An antibody facing this site on a bacterial lipocalin-like domain-containing protein meets mixed chemistry: exposed aromatic rings lie among acidic and basic side chains, spread over strands and loops. The problem is to displace water from that surface while compensating the polar groups that lose it. Every effect on binding described here, like every structure, is computed rather than measured.

The target sequence is: MKLVILVCLLLYSCAKKENTIINPLHGSWLMKEIHYIYPDSTYSQPQAFTGRFLFTKNHYSIMYNPWTNERIPFQILSKPSDAEILASFKTIVFNSGSYLQSDSTITSTADIAKVPGFEGGKQFYRYKITGDQLDITMFDETYPDGKKPDWYGKLNVRFVLQREELLAEGN

The starting antibody Fv is: VH: QVQLVQSGAEVKKPGSSVKVSCKASGGTSKSVIISWVRQAPGQGLEWMGRISIDTGTANYAQKFQGRVTITADKSTSTAYMELSSLRSEDTAVYYCAREEFDPYYLVPMMAYWGQGTLVTVSS VL: DIQMTQSPSSVSASVGDRVTITCRASQGIADDLAWYQQTPGKAPKLLIYAASVLESGVPSRFSGSGSGTDFTLTISSLQPEDFATYYCQQTYSSEITFGPGTKVDIK

The predicted pose of the binder on its target:
Amino acid sequence: MKLVILVCLLLYSCAKKENTIINPLHGSWLMKEIHYIYPDSTYSQPQAFTGRFLFTKNHYSIMYNPWTNERIPFQILSKPSDAEILASFKTIVFNSGSYLQSDSTITSTADIAKVPGFEGGKQFYRYKITGDQLDITMFDETYPDGKKPDWYGKLNVRFVLQREELLAEGN
Amino acid sequence: QVQLVQSGAEVKKPGSSVKVSCKASGGTSKSVIISWVRQAPGQGLEWMGRISIDTGTANYAQKFQGRVTITADKSTSTAYMELSSLRSEDTAVYYCAREEFDPYYLVPMMAYWGQGTLVTVSS
Amino acid sequence: DIQMTQSPSSVSASVGDRVTITCRASQGIADDLAWYQQTPGKAPKLLIYAASVLESGVPSRFSGSGSGTDFTLTISSLQPEDFATYYCQQTYSSEITFGPGTKVDIK
């Protein structure tokens, strides 16, 4: 009994050293699906869009195209017209900042955003990770002044993302 | 392009039922939401209900609860509206409309409409 | 449900006139308001959604404004094809309602 306990403690200690605690949220996630969920209806974008969520130890970045269509390229990439610039503003959602995480929730605070004036705003998510899939749902948002958007209480936004694999070394 | 094609005009007797079809084609979204809107002669637009073709989930205007049944066939992308216990005041043009969603403004709208189906209820 | 009203019920106007139509909701609906045009014998056509956003292909002479309970559709310079009935619609609640319509007739 005492010898078996000692051997178990040694094996536990060795396993603990090799098993650095890894937060499964950390890394890069490619957006596969987006769903705009009302009580009685859901509007979905199942494919044909680009999006990435990044999580480090303390920081996040999200960027995605919320539309069902590809973005329209500028005619000359370095010299867009004012009309092209205005039309493109709606085709990317972007913000980045810090976040707090629990077992099932994330609260983000933006320190840079595509929408001027959202800096300091918060977004509230429920999430679940199953293997290489992240299922994450925004259910609340608070503007920097403490007010909420008009969609609050009417709509949830659910994202389905796939873990992005690292490129193999030595290729 | 998105198209909505409805079944043809019908003449019905009081107390009977009518079932109008709406075939949706085109578009890039998997989530197809069809609303039904009627318009009696000389009157305004009256929403009856909607259905998600993907899930088969429907909801109804309170006025039509118990008389209207909205169903869908996902394999043919077709929605159906059945109105029972018909009366003369149910004489109207019945429209289907496809709801689209603007993900920037987070609002739906009835962007595409069928041609309408005249239902005449007479003895 | 949310009751929608429109004013005026009809208006007589000439080509080139500025026409203003109002819509009022019985409760706050934020910006969840759309405007539709209907010519006789045809299905409604979406003009404006989210109170002020023009649908693709809709001429710039159409504009919408308002939020909360009070909304306005403006036609800055009426054209022959604009003689029609105009309906507002709220999508704030799951039970959609339309206004009673405003008929724009040629003077």

Numbering is sequential along each chain. Antibody residues are marked heavy or light, and unmarked residues belong to the target. Each mutant is made from, and compared with, the working design, meaning the best so far.

The first mutant is light D31→S, in CDR-L1, where the aspartate sits close to the like charge of D150. If the binder takes on this substitution, its predicted engagement improves, and the mutant becomes the working design. The serine only grazes D150, so the gain probably comes from relieving repulsion. It comes despite lost contacts at heavy S29 and S31.

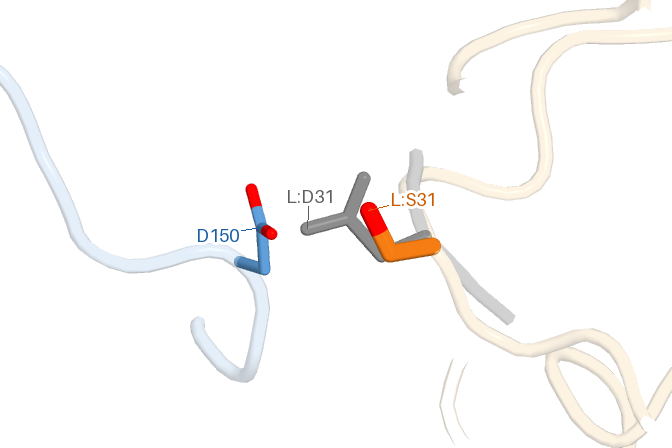
Light D31→S beside D150, with the old side chain gray, the new one orange and the target blue. Dashes in these pictures mark polar contacts in a single prediction; only those that persist from model to model count as bonds in the text.

Heavy S29→L/K30→G changes a CDR-H1 serine that brushes T68 and a lysine that rests against Q47 and hydrogen-bonds to it. With both applied, predicted binding is about the same, and the working design stays. Neither new residue makes much contact, but heavy S31 gains a backbone-to-backbone bond with S44 and heavy L106 reaches L155, perhaps offsetting the loss.

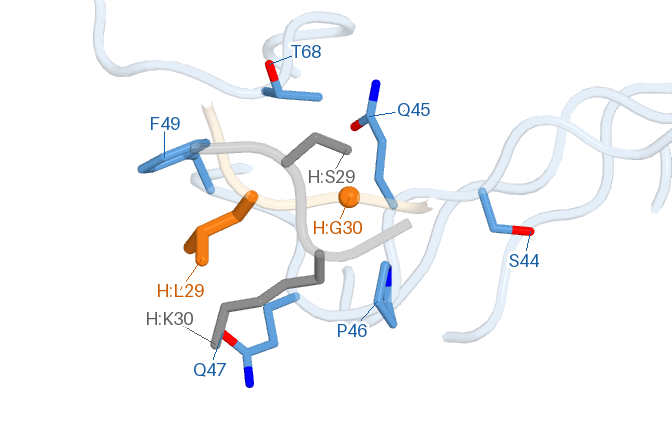
Heavy S29→L/K30→G with S44, Q45, P46, Q47 and T68.

Light Y92→L replaces a CDR-L3 ring lying against K154. In the predictions, this compromises binding, so the tyrosine stays. Leucine still meets K154, although heavy S31 loses its bond to S44. A flat aromatic face may suit the lysine better than a branched aliphatic group does.

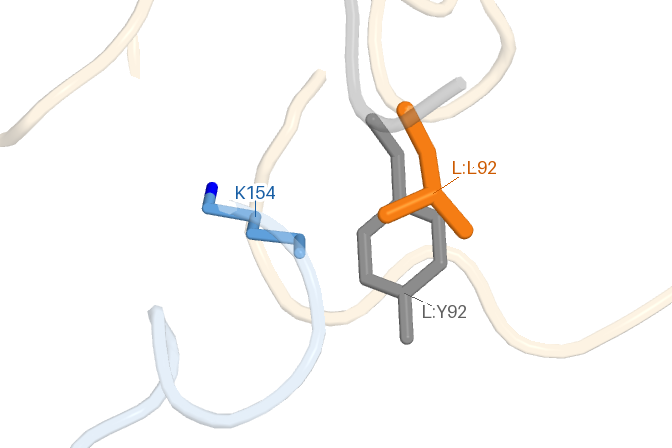
Light Y92→L beside K154.

Heavy T28→S/S31→T alters a threonine that skims T68 and a serine bonded to the S44 backbone. Engagement is expected to be roughly preserved, and the pair is not kept. Heavy S28 grazes T68 and N69, while heavy T31 trades the hydrogen bond for packing against S44. This loop seems tolerant of exchanges between small hydroxyl side chains.

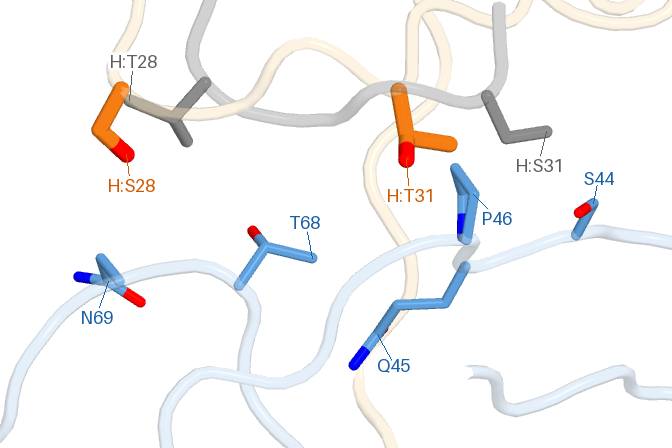
Heavy T28→S/S31→T with S44, T68 and N69.

Heavy Y104→F/light T91→L changes a CDR-H3 tyrosine resting on K90 and a threonine just within reach of Y38. With these applied, modelled binding is maintained, leaving the working design unchanged. Phenylalanine contacts F89 and K90, while leucine finds no steady partner. CDR-H1 gains contacts and heavy Y105 loses its bond to K90, so the effects may cancel.

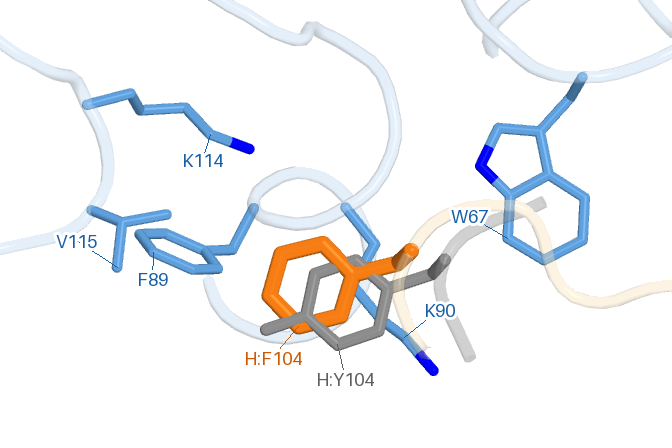
Heavy Y104→F with W67, F89, K90 and V115.

Heavy S31→V/F101→R removes the serine bonded to S44 and a CDR-H3 ring nestled among Y36, Y38 and Y43. The computation indicates severely compromised binding, and the mutant is dropped. No reliable bound arrangement emerges, so new contacts cannot be described. Forcing a charge into the tyrosine cluster is a plausible cause, but valine may contribute.

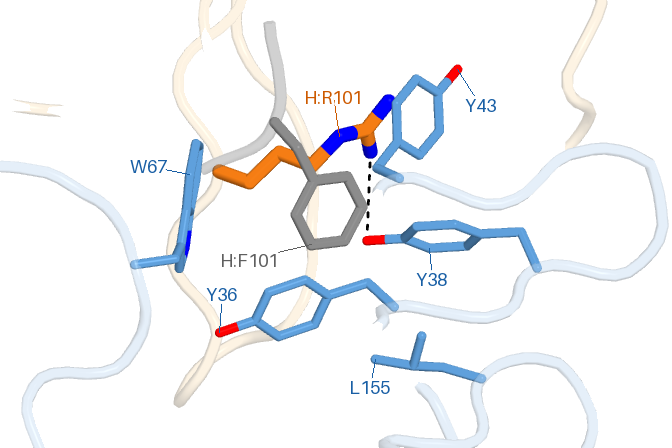
Heavy F101→R with Y36, Y38 and Y43.

Heavy S31→T/P108→T changes that same serine and a CDR-H3 proline set against Y43. If the binder takes on both, predicted engagement is impaired, and neither is kept. Both threonines touch Y43 and the S44 bond survives, so contacts do not explain the decline. Since heavy T31 is tolerated in another pairing, suspicion falls on losing the proline's rigidity.

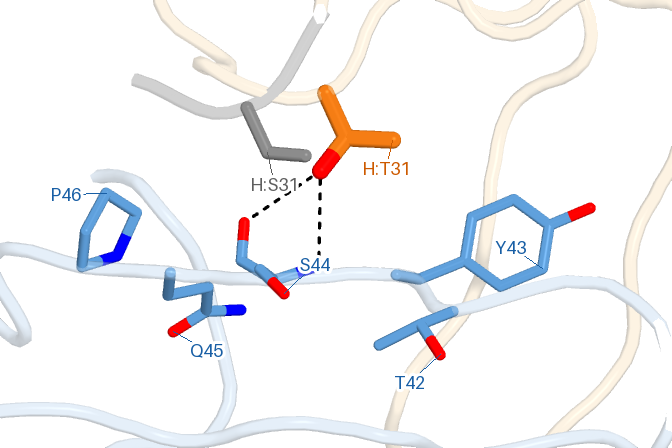
Heavy S31→T with T42, Y43 and S44.

Heavy F101→L/Y105→D replaces the ring in the tyrosine cluster and a tyrosine that both leans on K90 and hydrogen-bonds to it. With these applied, computed binding is reduced, and the working design stands. Leucine reaches the same tyrosines and aspartate forms a salt bridge with K90. Heavy Y104 gains contacts, but heavy P108 leaves Y43. Lost aromatic surface at either position could outweigh the new charge pair.

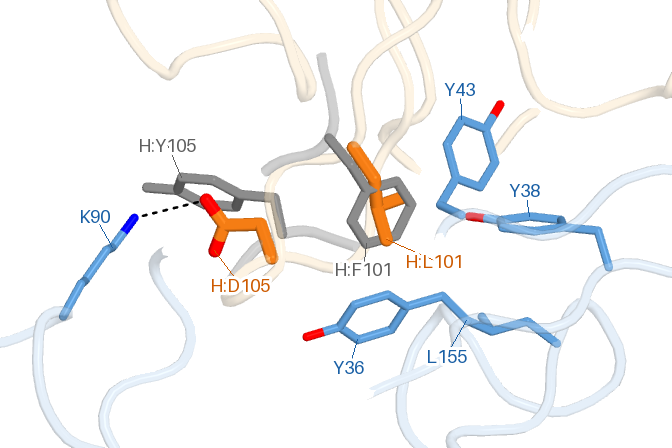
Heavy F101→L/Y105→D with Y36, Y38, Y43 and K90.

Heavy P103→F/light Y92→D changes a proline seated against Y36, P66 and W67, along with the tyrosine on K154. In the model, binding suffers greatly, and the pair is discarded. Yet phenylalanine keeps the proline's partners and adds Q45, while aspartate makes a salt bridge to K154. The cost may lie in a strained CDR-H3, the missing light-chain ring, or both.

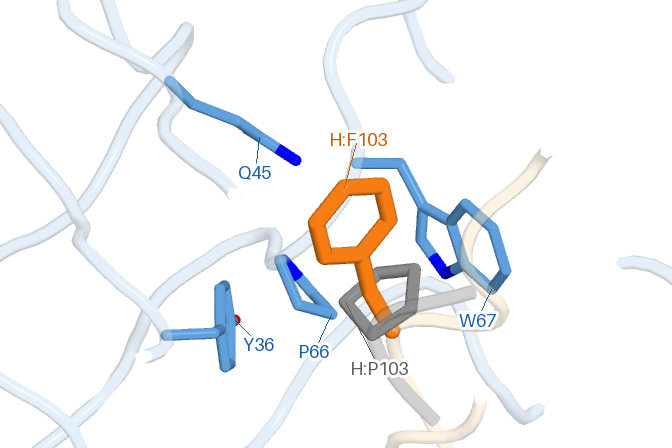
Heavy P103→F with Y36, Q45, P66 and W67.

Heavy K30→G, on its own, removes the lysine that engages Q47. The binder is expected to engage about as well as before, so the working design is unchanged. Glycine lightly touches S44, P46 and T68, while new contacts appear at heavy S31, heavy L106 and light Y92. The lysine seems dispensable, perhaps because water readily replaces its hydrogen bond.

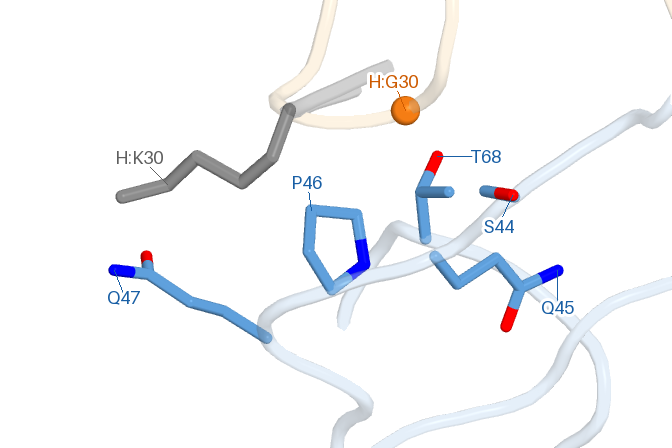
Heavy K30→G with S44, P46, Q47 and T68.

Heavy T28→S/light D32→Y changes the threonine near T68 and a CDR-L1 aspartate salt-bridged to K154. With both applied, predicted binding is enhanced, and this becomes the working design. The serine hydrogen-bonds to T68. The tyrosine hydrogen-bonds to Y38 and lies against Y38, D150 and K154. Nearby, light S31 bonds to D150, the light Y92 backbone bonds to K154, and heavy L106 meets L155. Filling this space plausibly repays the lost salt bridge, though this mutant cannot separate the two substitutions.

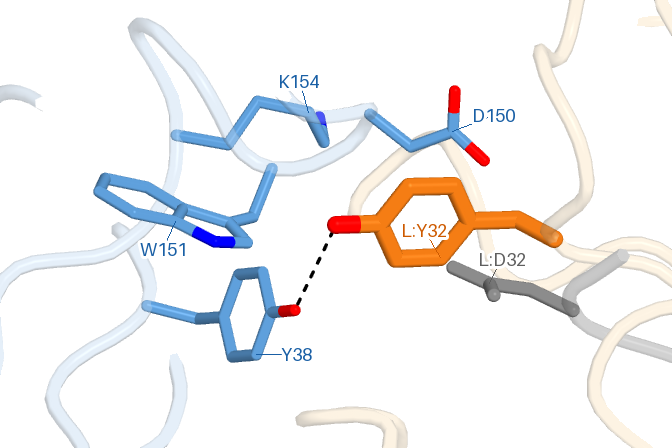
Light D32→Y with Y38, D150, W151 and K154.

Light Y32→S exchanges the ring spanning Y38, D150 and K154 for a short hydroxyl side chain. By the predictions, binding drops sharply, so tyrosine is retained. Serine scarcely reaches K154, and heavy S28 loses its bond to T68. This single substitution shows that the tyrosine matters in the model, probably through its bulk and reach.

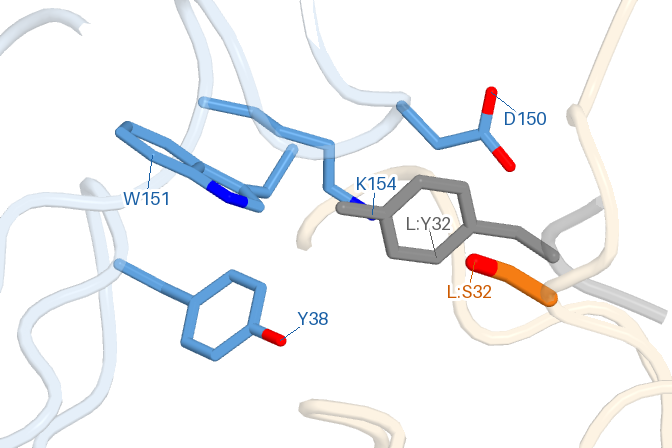
Light Y32→S with Y38, D150, W151 and K154.

Heavy K30→G/Y104→W changes a lysine now only skimming S44 and P46, and the tyrosine now resting on F89 and K90. If the binder takes on both, its engagement is predicted to improve, and the mutant becomes the working design. Glycine stays peripheral, whereas tryptophan keeps F89 and K90 and extends to V93 and V115. Because the glycine alone is neutral in an earlier background, the larger ring's coverage of this hydrophobic patch is the likelier cause.

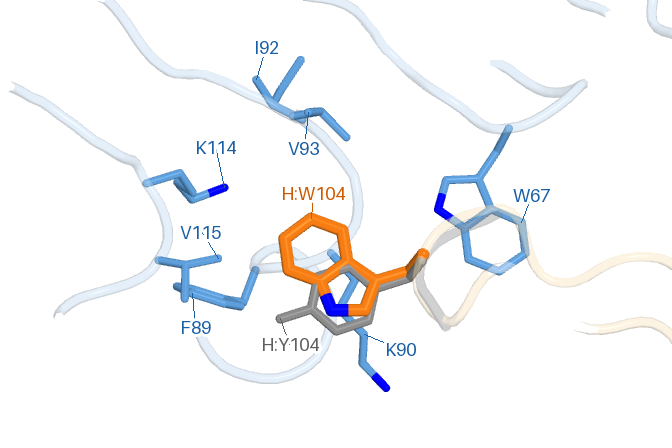
Heavy Y104→W with F89, K90, V93 and V115.

Heavy W104→H/light Y32→I replaces that tryptophan and the tyrosine spanning Y38, D150 and K154. With these applied, modelled binding is greatly reduced, and neither is kept. Histidine holds only K90, isoleucine merely brushes D150, and heavy Y105 loses its bond to K90. Uncovering both patches probably explains the fall, in unknown shares.

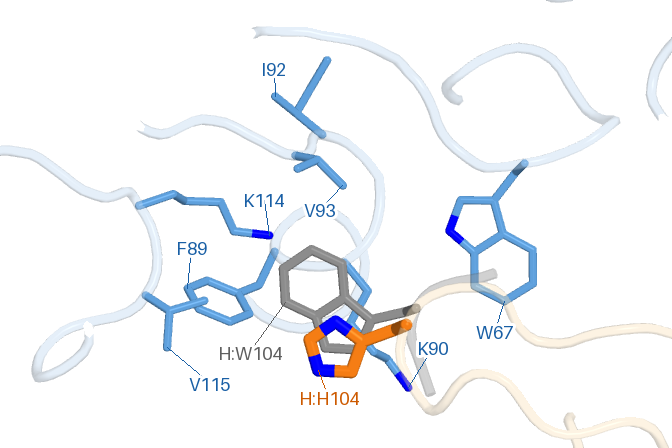
Heavy W104→H with F89, K90, V93 and V115.

Heavy D102→M/light S31→K changes a CDR-H3 aspartate lying against W67 and the serine bonded to D150. The computation points to much weaker binding, and the working design stands. Methionine still meets W67, but lysine hardly touches D150 and forms no salt bridge. The lost hydrogen bond or altered loop preferences could be responsible; placing an opposite charge nearby does not ensure a pairing.

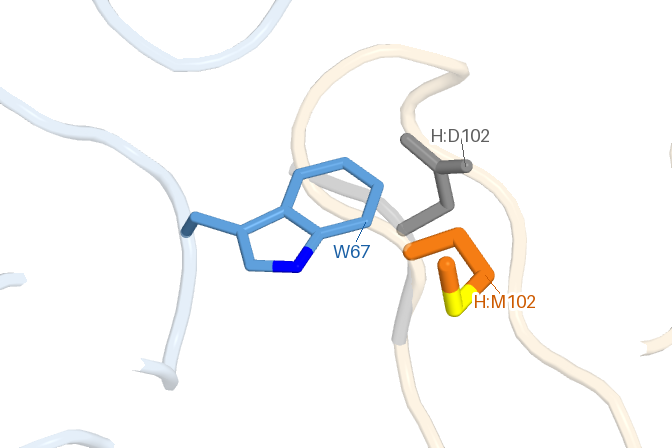
Heavy D102→M beside W67.

The best design overall carries heavy T28→S/K30→G/Y104→W and light D31→S/D32→Y. It is predicted to bind far better than the start, with a confidently modelled interface.

Its sequence is: VH: QVQLVQSGAEVKKPGSSVKVSCKASGGSSGSVIISWVRQAPGQGLEWMGRISIDTGTANYAQKFQGRVTITADKSTSTAYMELSSLRSEDTAVYYCAREEFDPWYLVPMMAYWGQGTLVTVSS VL: DIQMTQSPSSVSASVGDRVTITCRASQGIASYLAWYQQTPGKAPKLLIYAASVLESGVPSRFSGSGSGTDFTLTISSLQPEDFATYYCQQTYSSEITFGPGTKVDIK

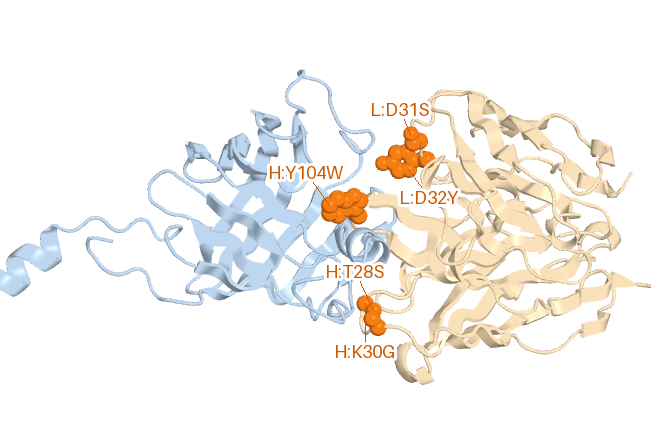
The final complex, with the target pale blue, the binder pale orange and side chains that differ from the start as orange spheres.

The predictions favor an interface carried by CDR-H3 rings: phenylalanine at heavy 101 among Y36, Y38 and Y43, tryptophan at heavy 104 over F89, K90, V93 and V115, and tyrosine at heavy 105 against K90. They also favor retaining the prolines at heavy 103 and 108, although the evidence for all these positions comes from paired substitutions. On the light chain, they favor a small, neutral hydrogen-bonding residue at 31 beside D150, and tyrosines at 32 and 92 around K154. Heavy 28 to 30 are comparatively permissive. What they disfavor is an acid beside D150, a smaller side chain in place of a well-seated aromatic ring, and combinations that give up such a ring for a charge, even when a salt bridge results.